# Substitutions in an antibody Fv against a Treponema primitia VRR-NUC protein

The target was a VRR-NUC domain-containing protein from Treponema primitia, and the sequence used may cover only one domain of it.

Target sequence: MSNTPESKVLRACLKFLEDMGFYAWRNGVGAIQIRPGQFYRFGKPGSSDILGVLPGGKVLAVECKADKGRLSDIQKEFLKAVESLGGVVVVARSTKDIEKILCERGYLKTGILNFGE

Starting Fv: VH: EVQLQESGPSLVKPSQTLSLTCSVTGDSITSHSWSWIRKFPGNKLEYMGYISYSGKTYYHPSLKSRISITRDTSKNQHYLQLSSVTTEDTATYYCANGSGEYWGEGTLVTVSA VL: DIVLTQSPATLSVTPGDSVSLSCRASQSVKNYLHWYQQKSHESPRLLIKYAKVSLSGIPSRFSGSGSGTDFTLSINSVETEDFGMYFCQQIDQLPPTFGGGTKLEIK

The site combined helical residues (Phe16, Asp19, Met20, Lys96 and Glu99) with the C-terminal loop from Tyr107 to Glu117. All structures and binding outcomes here were computational estimates, and none was measured.

Numbering is sequential along each chain. Binder residues are marked VH or VL, and unmarked residues belong to the target. Each variant was built on the baseline, meaning the best design up to that point. The starting Fv had no reliably modelled binding pose.

## VL p.Val53Lys

VL p.Val53Lys was a probable impairment, according to the prediction. It replaced a small hydrophobic side chain in CDR-L2 with a long, positively charged one. Neither design had a trustworthy pose, so contacts could not explain the decline. The starting Fv remained the baseline.

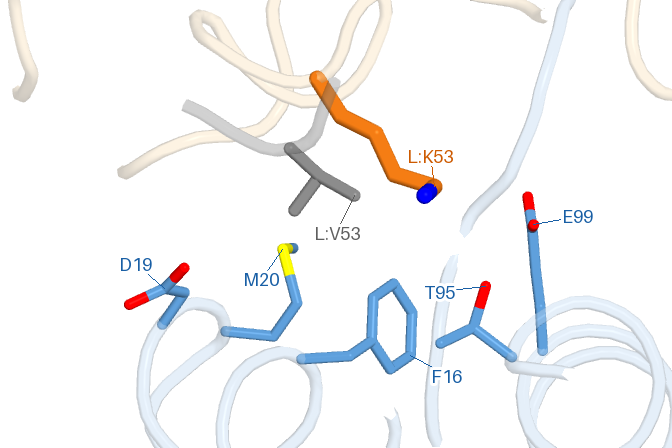
VL p.Val53Lys near target Phe16, Asp19, Met20 and Glu99, with the old side chain gray, the new one orange and target residues blue. Throughout, dashed lines are the polar contacts of just the one model drawn; the text goes by what most predictions agree on, which may be fewer bonds.

## VL p.Lys49Asn + p.Asp92Glu

Predicted binding after VL p.Lys49Asn + p.Asp92Glu was weaker. The first substitution removed a positive charge from the framework, and the second lengthened an acidic side chain in CDR-L3. The pose was still unresolved and the effects could not be separated. Both were dropped.

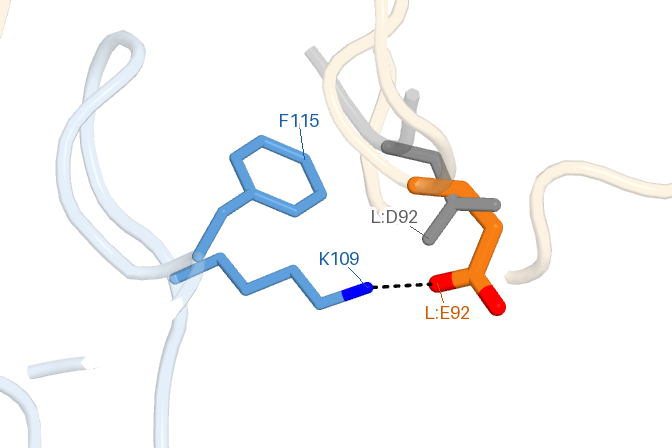
VL p.Asp92Glu with target Lys109 and Phe115.

## VH p.Tyr53Lys

With VH p.Tyr53Lys, predicted affinity improved over the baseline. The Fv now had a credible pose, in which this CDR-H2 lysine just grazed Glu104. A flexible, positive side chain may have suited the acidic surroundings better than an aromatic ring, though so faint a contact hardly explained the gain. This variant became the baseline.

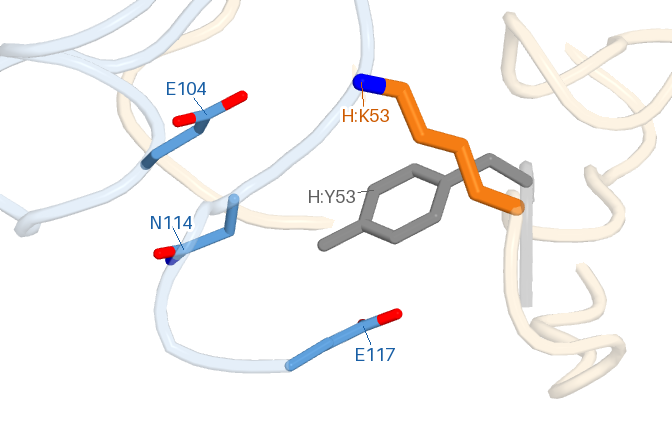
VH p.Tyr53Lys with target Glu104, Asn114 and Glu117.

## VL p.Tyr50His

After VL p.Tyr50His, modelled binding moved downward. In the baseline, this CDR-L2 tyrosine lay against Phe16, Met20 and Glu99, and hydrogen-bonded to Glu99 and the Lys109 backbone. With histidine, the pose became uncertain. The polar imidazole may have been a poor match for the greasy patch around Met20. Tyrosine stayed.

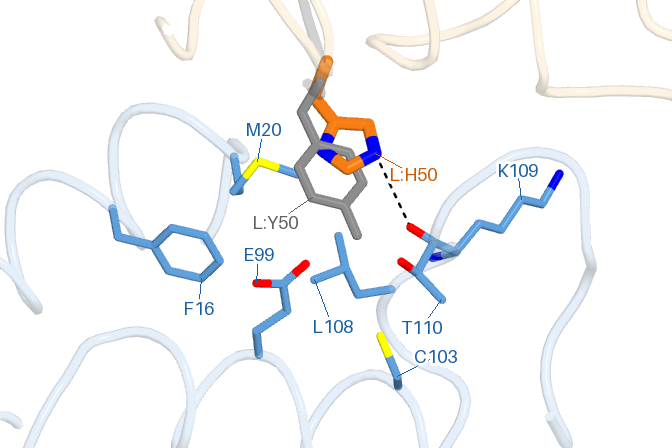
VL p.Tyr50His with target Phe16, Met20, Glu99, Leu108 and Lys109.

## VH p.Ser35Ala

VH p.Ser35Ala came out as a probable wash in the model. The CDR-H1 serine only brushed Ile112, whereas alanine nestled against it. Removing a hydroxyl beside a hydrophobic residue made chemical sense, but the closer contact brought no clear benefit, and the baseline was unchanged.

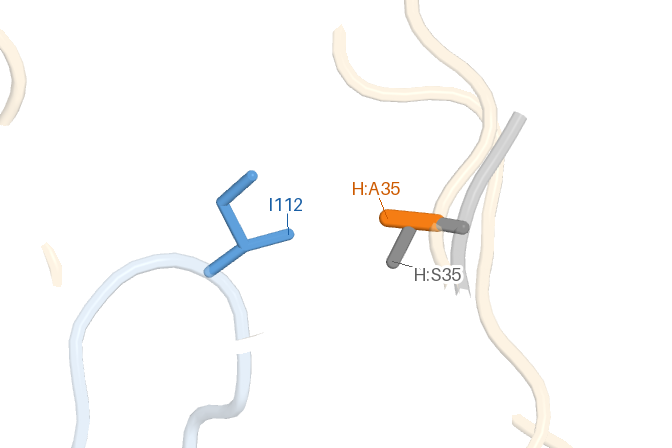
VH p.Ser35Ala with target Ile112.

## VH p.Tyr58Asn

Computed binding after VH p.Tyr58Asn was about the same. Neither side chain at this CDR-H2 position touched the target consistently, which probably explained why the ring was dispensable. Elsewhere, VL Leu94 picked up contact with Phe115. The substitution was not kept.

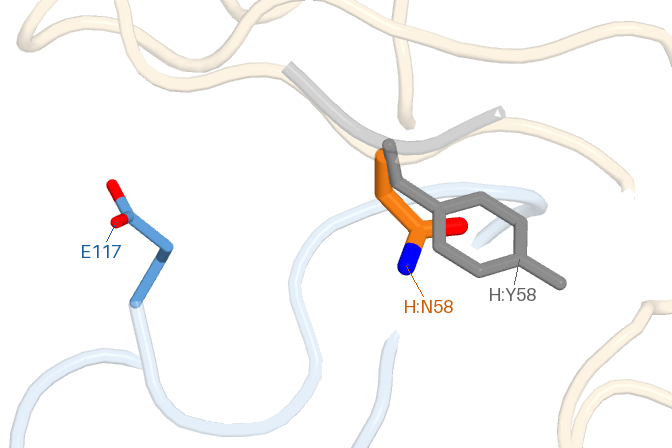
VH p.Tyr58Asn with target Glu117.

## VH p.Gly98Asn + VL p.Asn31Ile

With VH p.Gly98Asn + VL p.Asn31Ile, predicted affinity rose above the baseline's. In CDR-H3, a backbone-to-backbone hydrogen bond from the glycine to Ile112 gave way to asparagine resting against Gly111. In CDR-L1, the old asparagine had only skimmed Asp19 and Met20, while isoleucine settled onto Met20, a natural partner for a hydrocarbon side chain.

VH Lys53 also gained contact with Glu117 and VL Val53 with Met20, while VL Tyr50 lost Phe16. Better coverage of Met20 was a plausible contributor, but neither substitution was tested alone. Both entered the baseline.

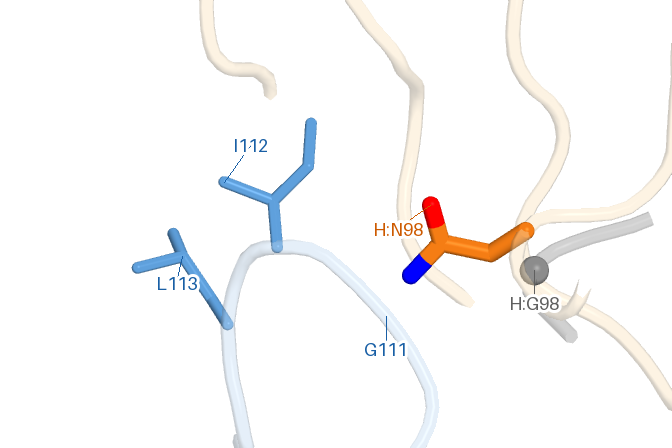
VH p.Gly98Asn with target Gly111, Ile112 and Leu113.

## VL p.Tyr50His + p.Val53Tyr

VL p.Tyr50His + p.Val53Tyr shifted modelled binding downward. Histidine retained the tyrosine's contacts with Met20 and Leu108 and its hydrogen bond to the Lys109 backbone, but lost the packing against Lys109 and all contact with Glu99. VL Tyr53 covered Phe16 and Met20, as valine had, and VL Ile91 gained contact with Ile112.

Histidine had already fared worse alone on an earlier baseline, making it the likelier cause, although the bulkier VL Tyr53 could not be cleared. Neither was kept.

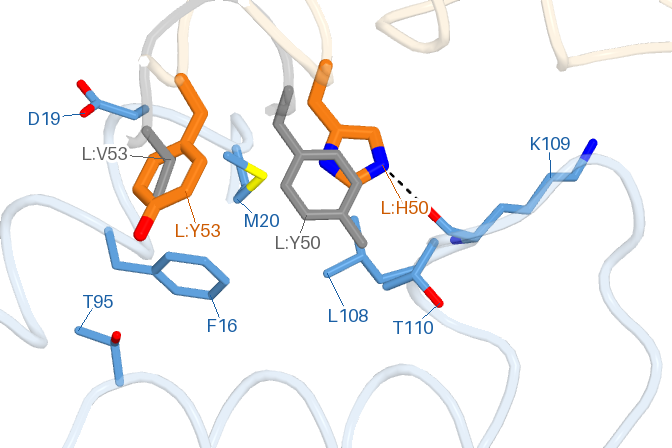
VL p.Tyr50His + p.Val53Tyr with target Phe16, Asp19, Met20, Leu108 and Lys109.

## VL p.Leu94Arg

The prediction for VL p.Leu94Arg was a probable wash. This CDR-L3 leucine sat against Ile112 and Leu113, while arginine made only glancing contact with Ile112. VH Lys53 also lost its packing with Glu117. The contacts did not explain why these losses cost so little, though the position may have been peripheral. Leucine remained.

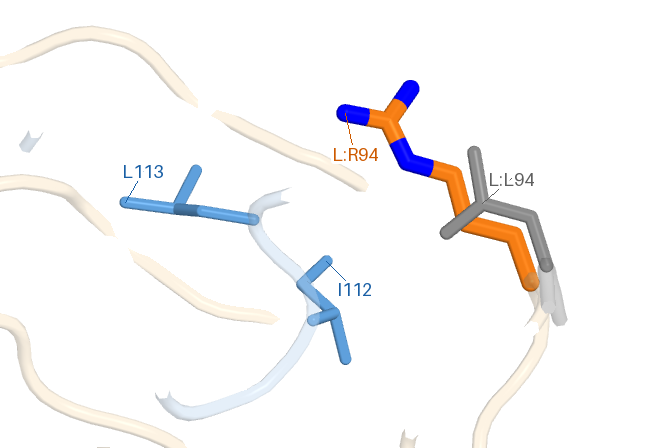
VL p.Leu94Arg with target Ile112 and Leu113.

## VL p.Tyr32Arg

Binding after VL p.Tyr32Arg was predicted to be much weaker. The CDR-L1 tyrosine had lain along Leu108 and Lys109 and hydrogen-bonded to the Lys109 backbone. With arginine, no dependable pose emerged. Losing the aromatic surface was a likely cause, and a positive charge beside Lys109 may have added to it. The baseline stood.

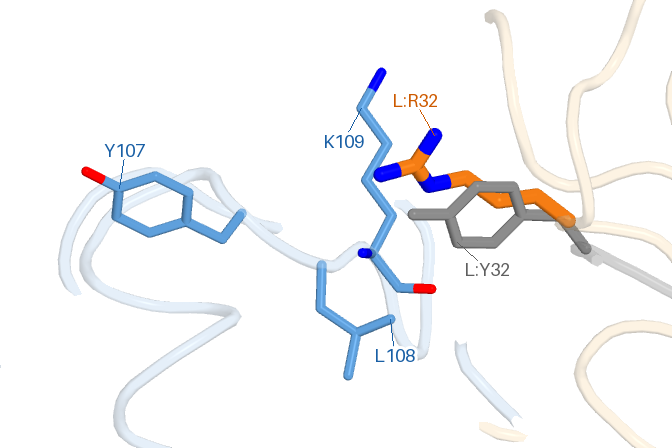
VL p.Tyr32Arg with target Tyr107, Leu108 and Lys109.

## VL p.His34Asn

With VL p.His34Asn, predicted affinity stayed near that of the baseline. Neither residue at this CDR-L1 position made a persistent target contact. VH Asn98 gained a hydrogen bond to the Thr110 backbone while VL Tyr32 lost contact with Leu108, changes that may have offset each other. Histidine was retained.

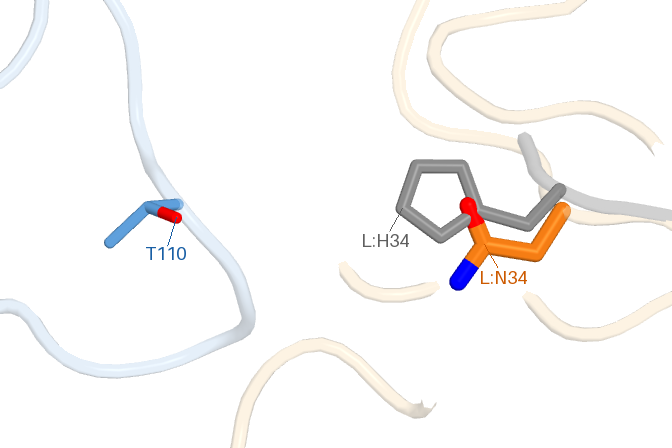
VL p.His34Asn with target Thr110.

## VL p.Tyr50Leu

After VL p.Tyr50Leu, modelled binding moved sharply upward. Tyrosine had touched Met20, Glu99, Leu108 and Lys109, with hydrogen bonds to Glu99 and the Lys109 backbone. Leucine kept only the contact with Met20.

The gains appeared elsewhere. VH Asn98 met Leu113, VH Ser99 met Thr110, and VL His34 formed a hydrogen bond to the Thr110 backbone. Meanwhile, the VH Ser54 hydrogen bond to Glu117, the VL Tyr32 contact with Leu108 and the VL Asp92 salt bridge to Lys109 disappeared.

One reading was that a compact, nonpolar side chain suited Met20 and let the target loop seat better between VH and VL. Shrinking the residue was apparently not enough, since the polar histidine had fared worse than tyrosine. This variant became the baseline.

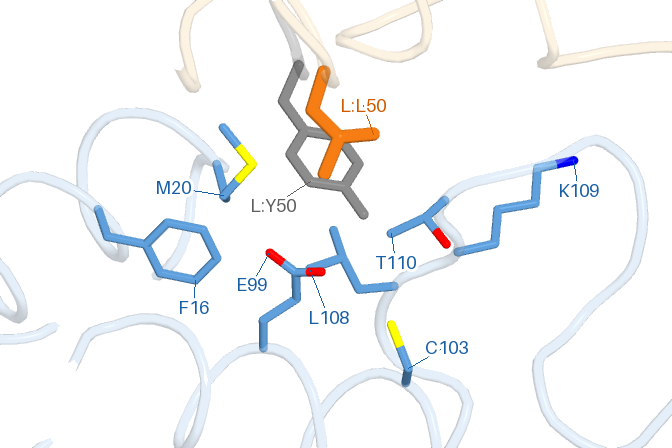
VL p.Tyr50Leu with target Phe16, Met20, Glu99, Leu108, Lys109 and Thr110.

## VL p.Tyr32Gly

VL p.Tyr32Gly was a probable impairment in the model, and a large one. The tyrosine now leaned only on Lys109, yet removing its side chain left no convincing pose. Together with the arginine result, this suggested that the ring itself mattered, perhaps as a platform for the lysine's aliphatic stem. Tyrosine stayed.

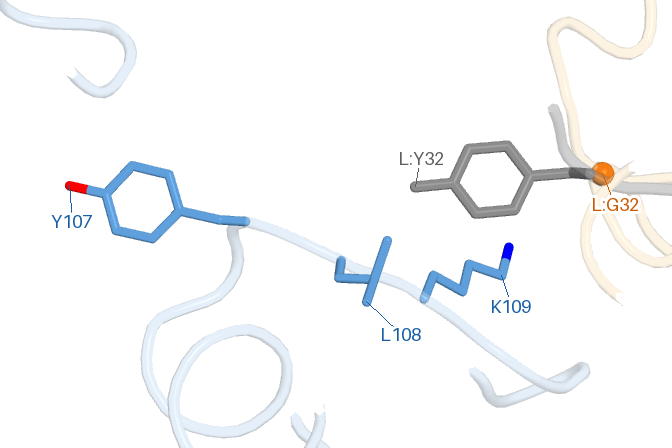
VL p.Tyr32Gly with target Tyr107, Leu108 and Lys109.

## VL p.Lys49Glu

Predicted binding after VL p.Lys49Glu was far weaker. This framework lysine had formed a salt bridge with Glu99, and with glutamate the pose could no longer be trusted. The reversal presumably turned attraction into repulsion. The earlier decline with asparagine here was consistent with a need for positive charge, although that variant also carried another substitution. Lysine was kept.

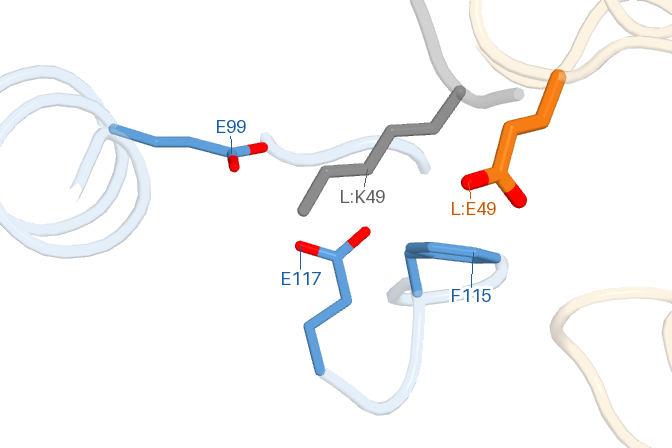
VL p.Lys49Glu with target Glu99, Phe115 and Glu117.

## VH p.Ser33Thr

With VH p.Ser33Thr, computed affinity held at about the baseline level. Threonine preserved the CDR-H1 serine's hydrogen bond to the Glu117 backbone and added contact with Leu113, plausibly through its extra methyl group. That gave no clear advantage, so serine remained.

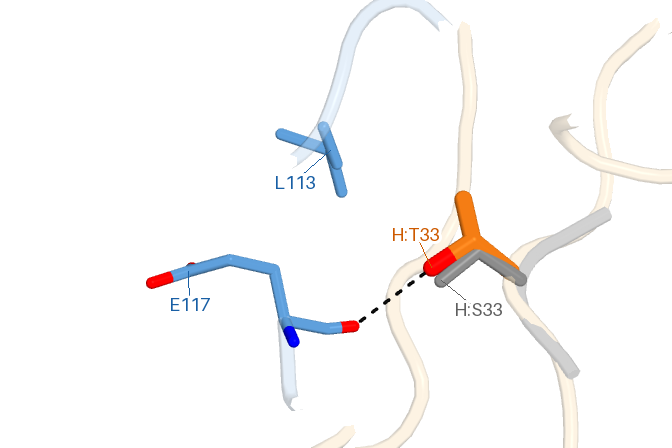
VH p.Ser33Thr with target Leu113 and Glu117.

## The resulting design

The best design overall carried VH p.Tyr53Lys + p.Gly98Asn and VL p.Asn31Ile + p.Tyr50Leu. It had a confidently modelled interface and was predicted to bind far better than the starting Fv.

Final Fv: VH: EVQLQESGPSLVKPSQTLSLTCSVTGDSITSHSWSWIRKFPGNKLEYMGYISKSGKTYYHPSLKSRISITRDTSKNQHYLQLSSVTTEDTATYYCANNSGEYWGEGTLVTVSA VL: DIVLTQSPATLSVTPGDSVSLSCRASQSVKIYLHWYQQKSHESPRLLIKLAKVSLSGIPSRFSGSGSGTDFTLSINSVETEDFGMYFCQQIDQLPPTFGGGTKLEIK

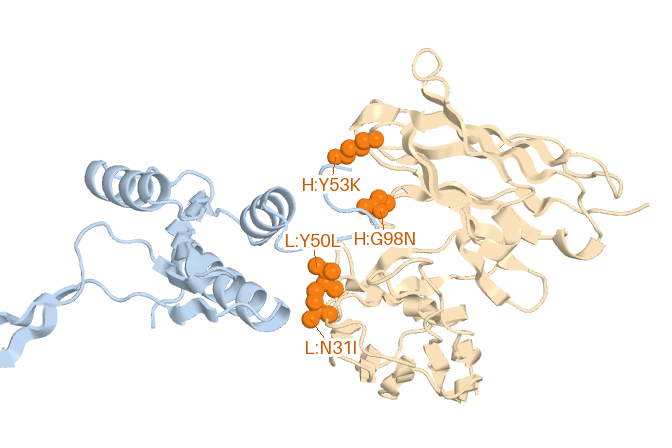
The whole final complex, with the target pale blue, the binder pale orange and side chains that differ from the start as orange spheres.

## What the predictions favored on this target

On the helices, the predictions favored aliphatic side chains bordered by complementary charges. VL Ile31, Leu50 and Val53 surrounded Met20, with VL Val53 also reaching Phe16. Beside them, VL Lys49 paired with Glu99, VL Lys52 paired with Asp19, and VL Ser56 hydrogen-bonded to Lys96.

Along the loop, they favored an aromatic ring at VL Tyr32 against Lys109, and polar partners for the target backbone: VL His34 at Thr110, VH Asn98 at Ile112 and Leu113, and VH Ser33 and the VH Lys53 main chain at Glu117. VL Ile91 and Asp92 hydrogen-bonded to Lys109 through their own backbones, while VH Tyr50, VL Leu94 and VL Pro96 enclosed Ile112. Several of these positions were never varied, and the substitutions at VH Ser33, Ser35 and Tyr58 and VL His34 and Leu94 made little predicted difference.

The changes to avoid were loss of the VL Tyr32 ring, an acid in place of VL Lys49, histidine in place of VL Tyr50 and, on thinner evidence, lysine in place of VL Val53. Extra contacts alone were a poor guide: the predictions much preferred a leucine resting on Met20 to a tyrosine that reached more of the target.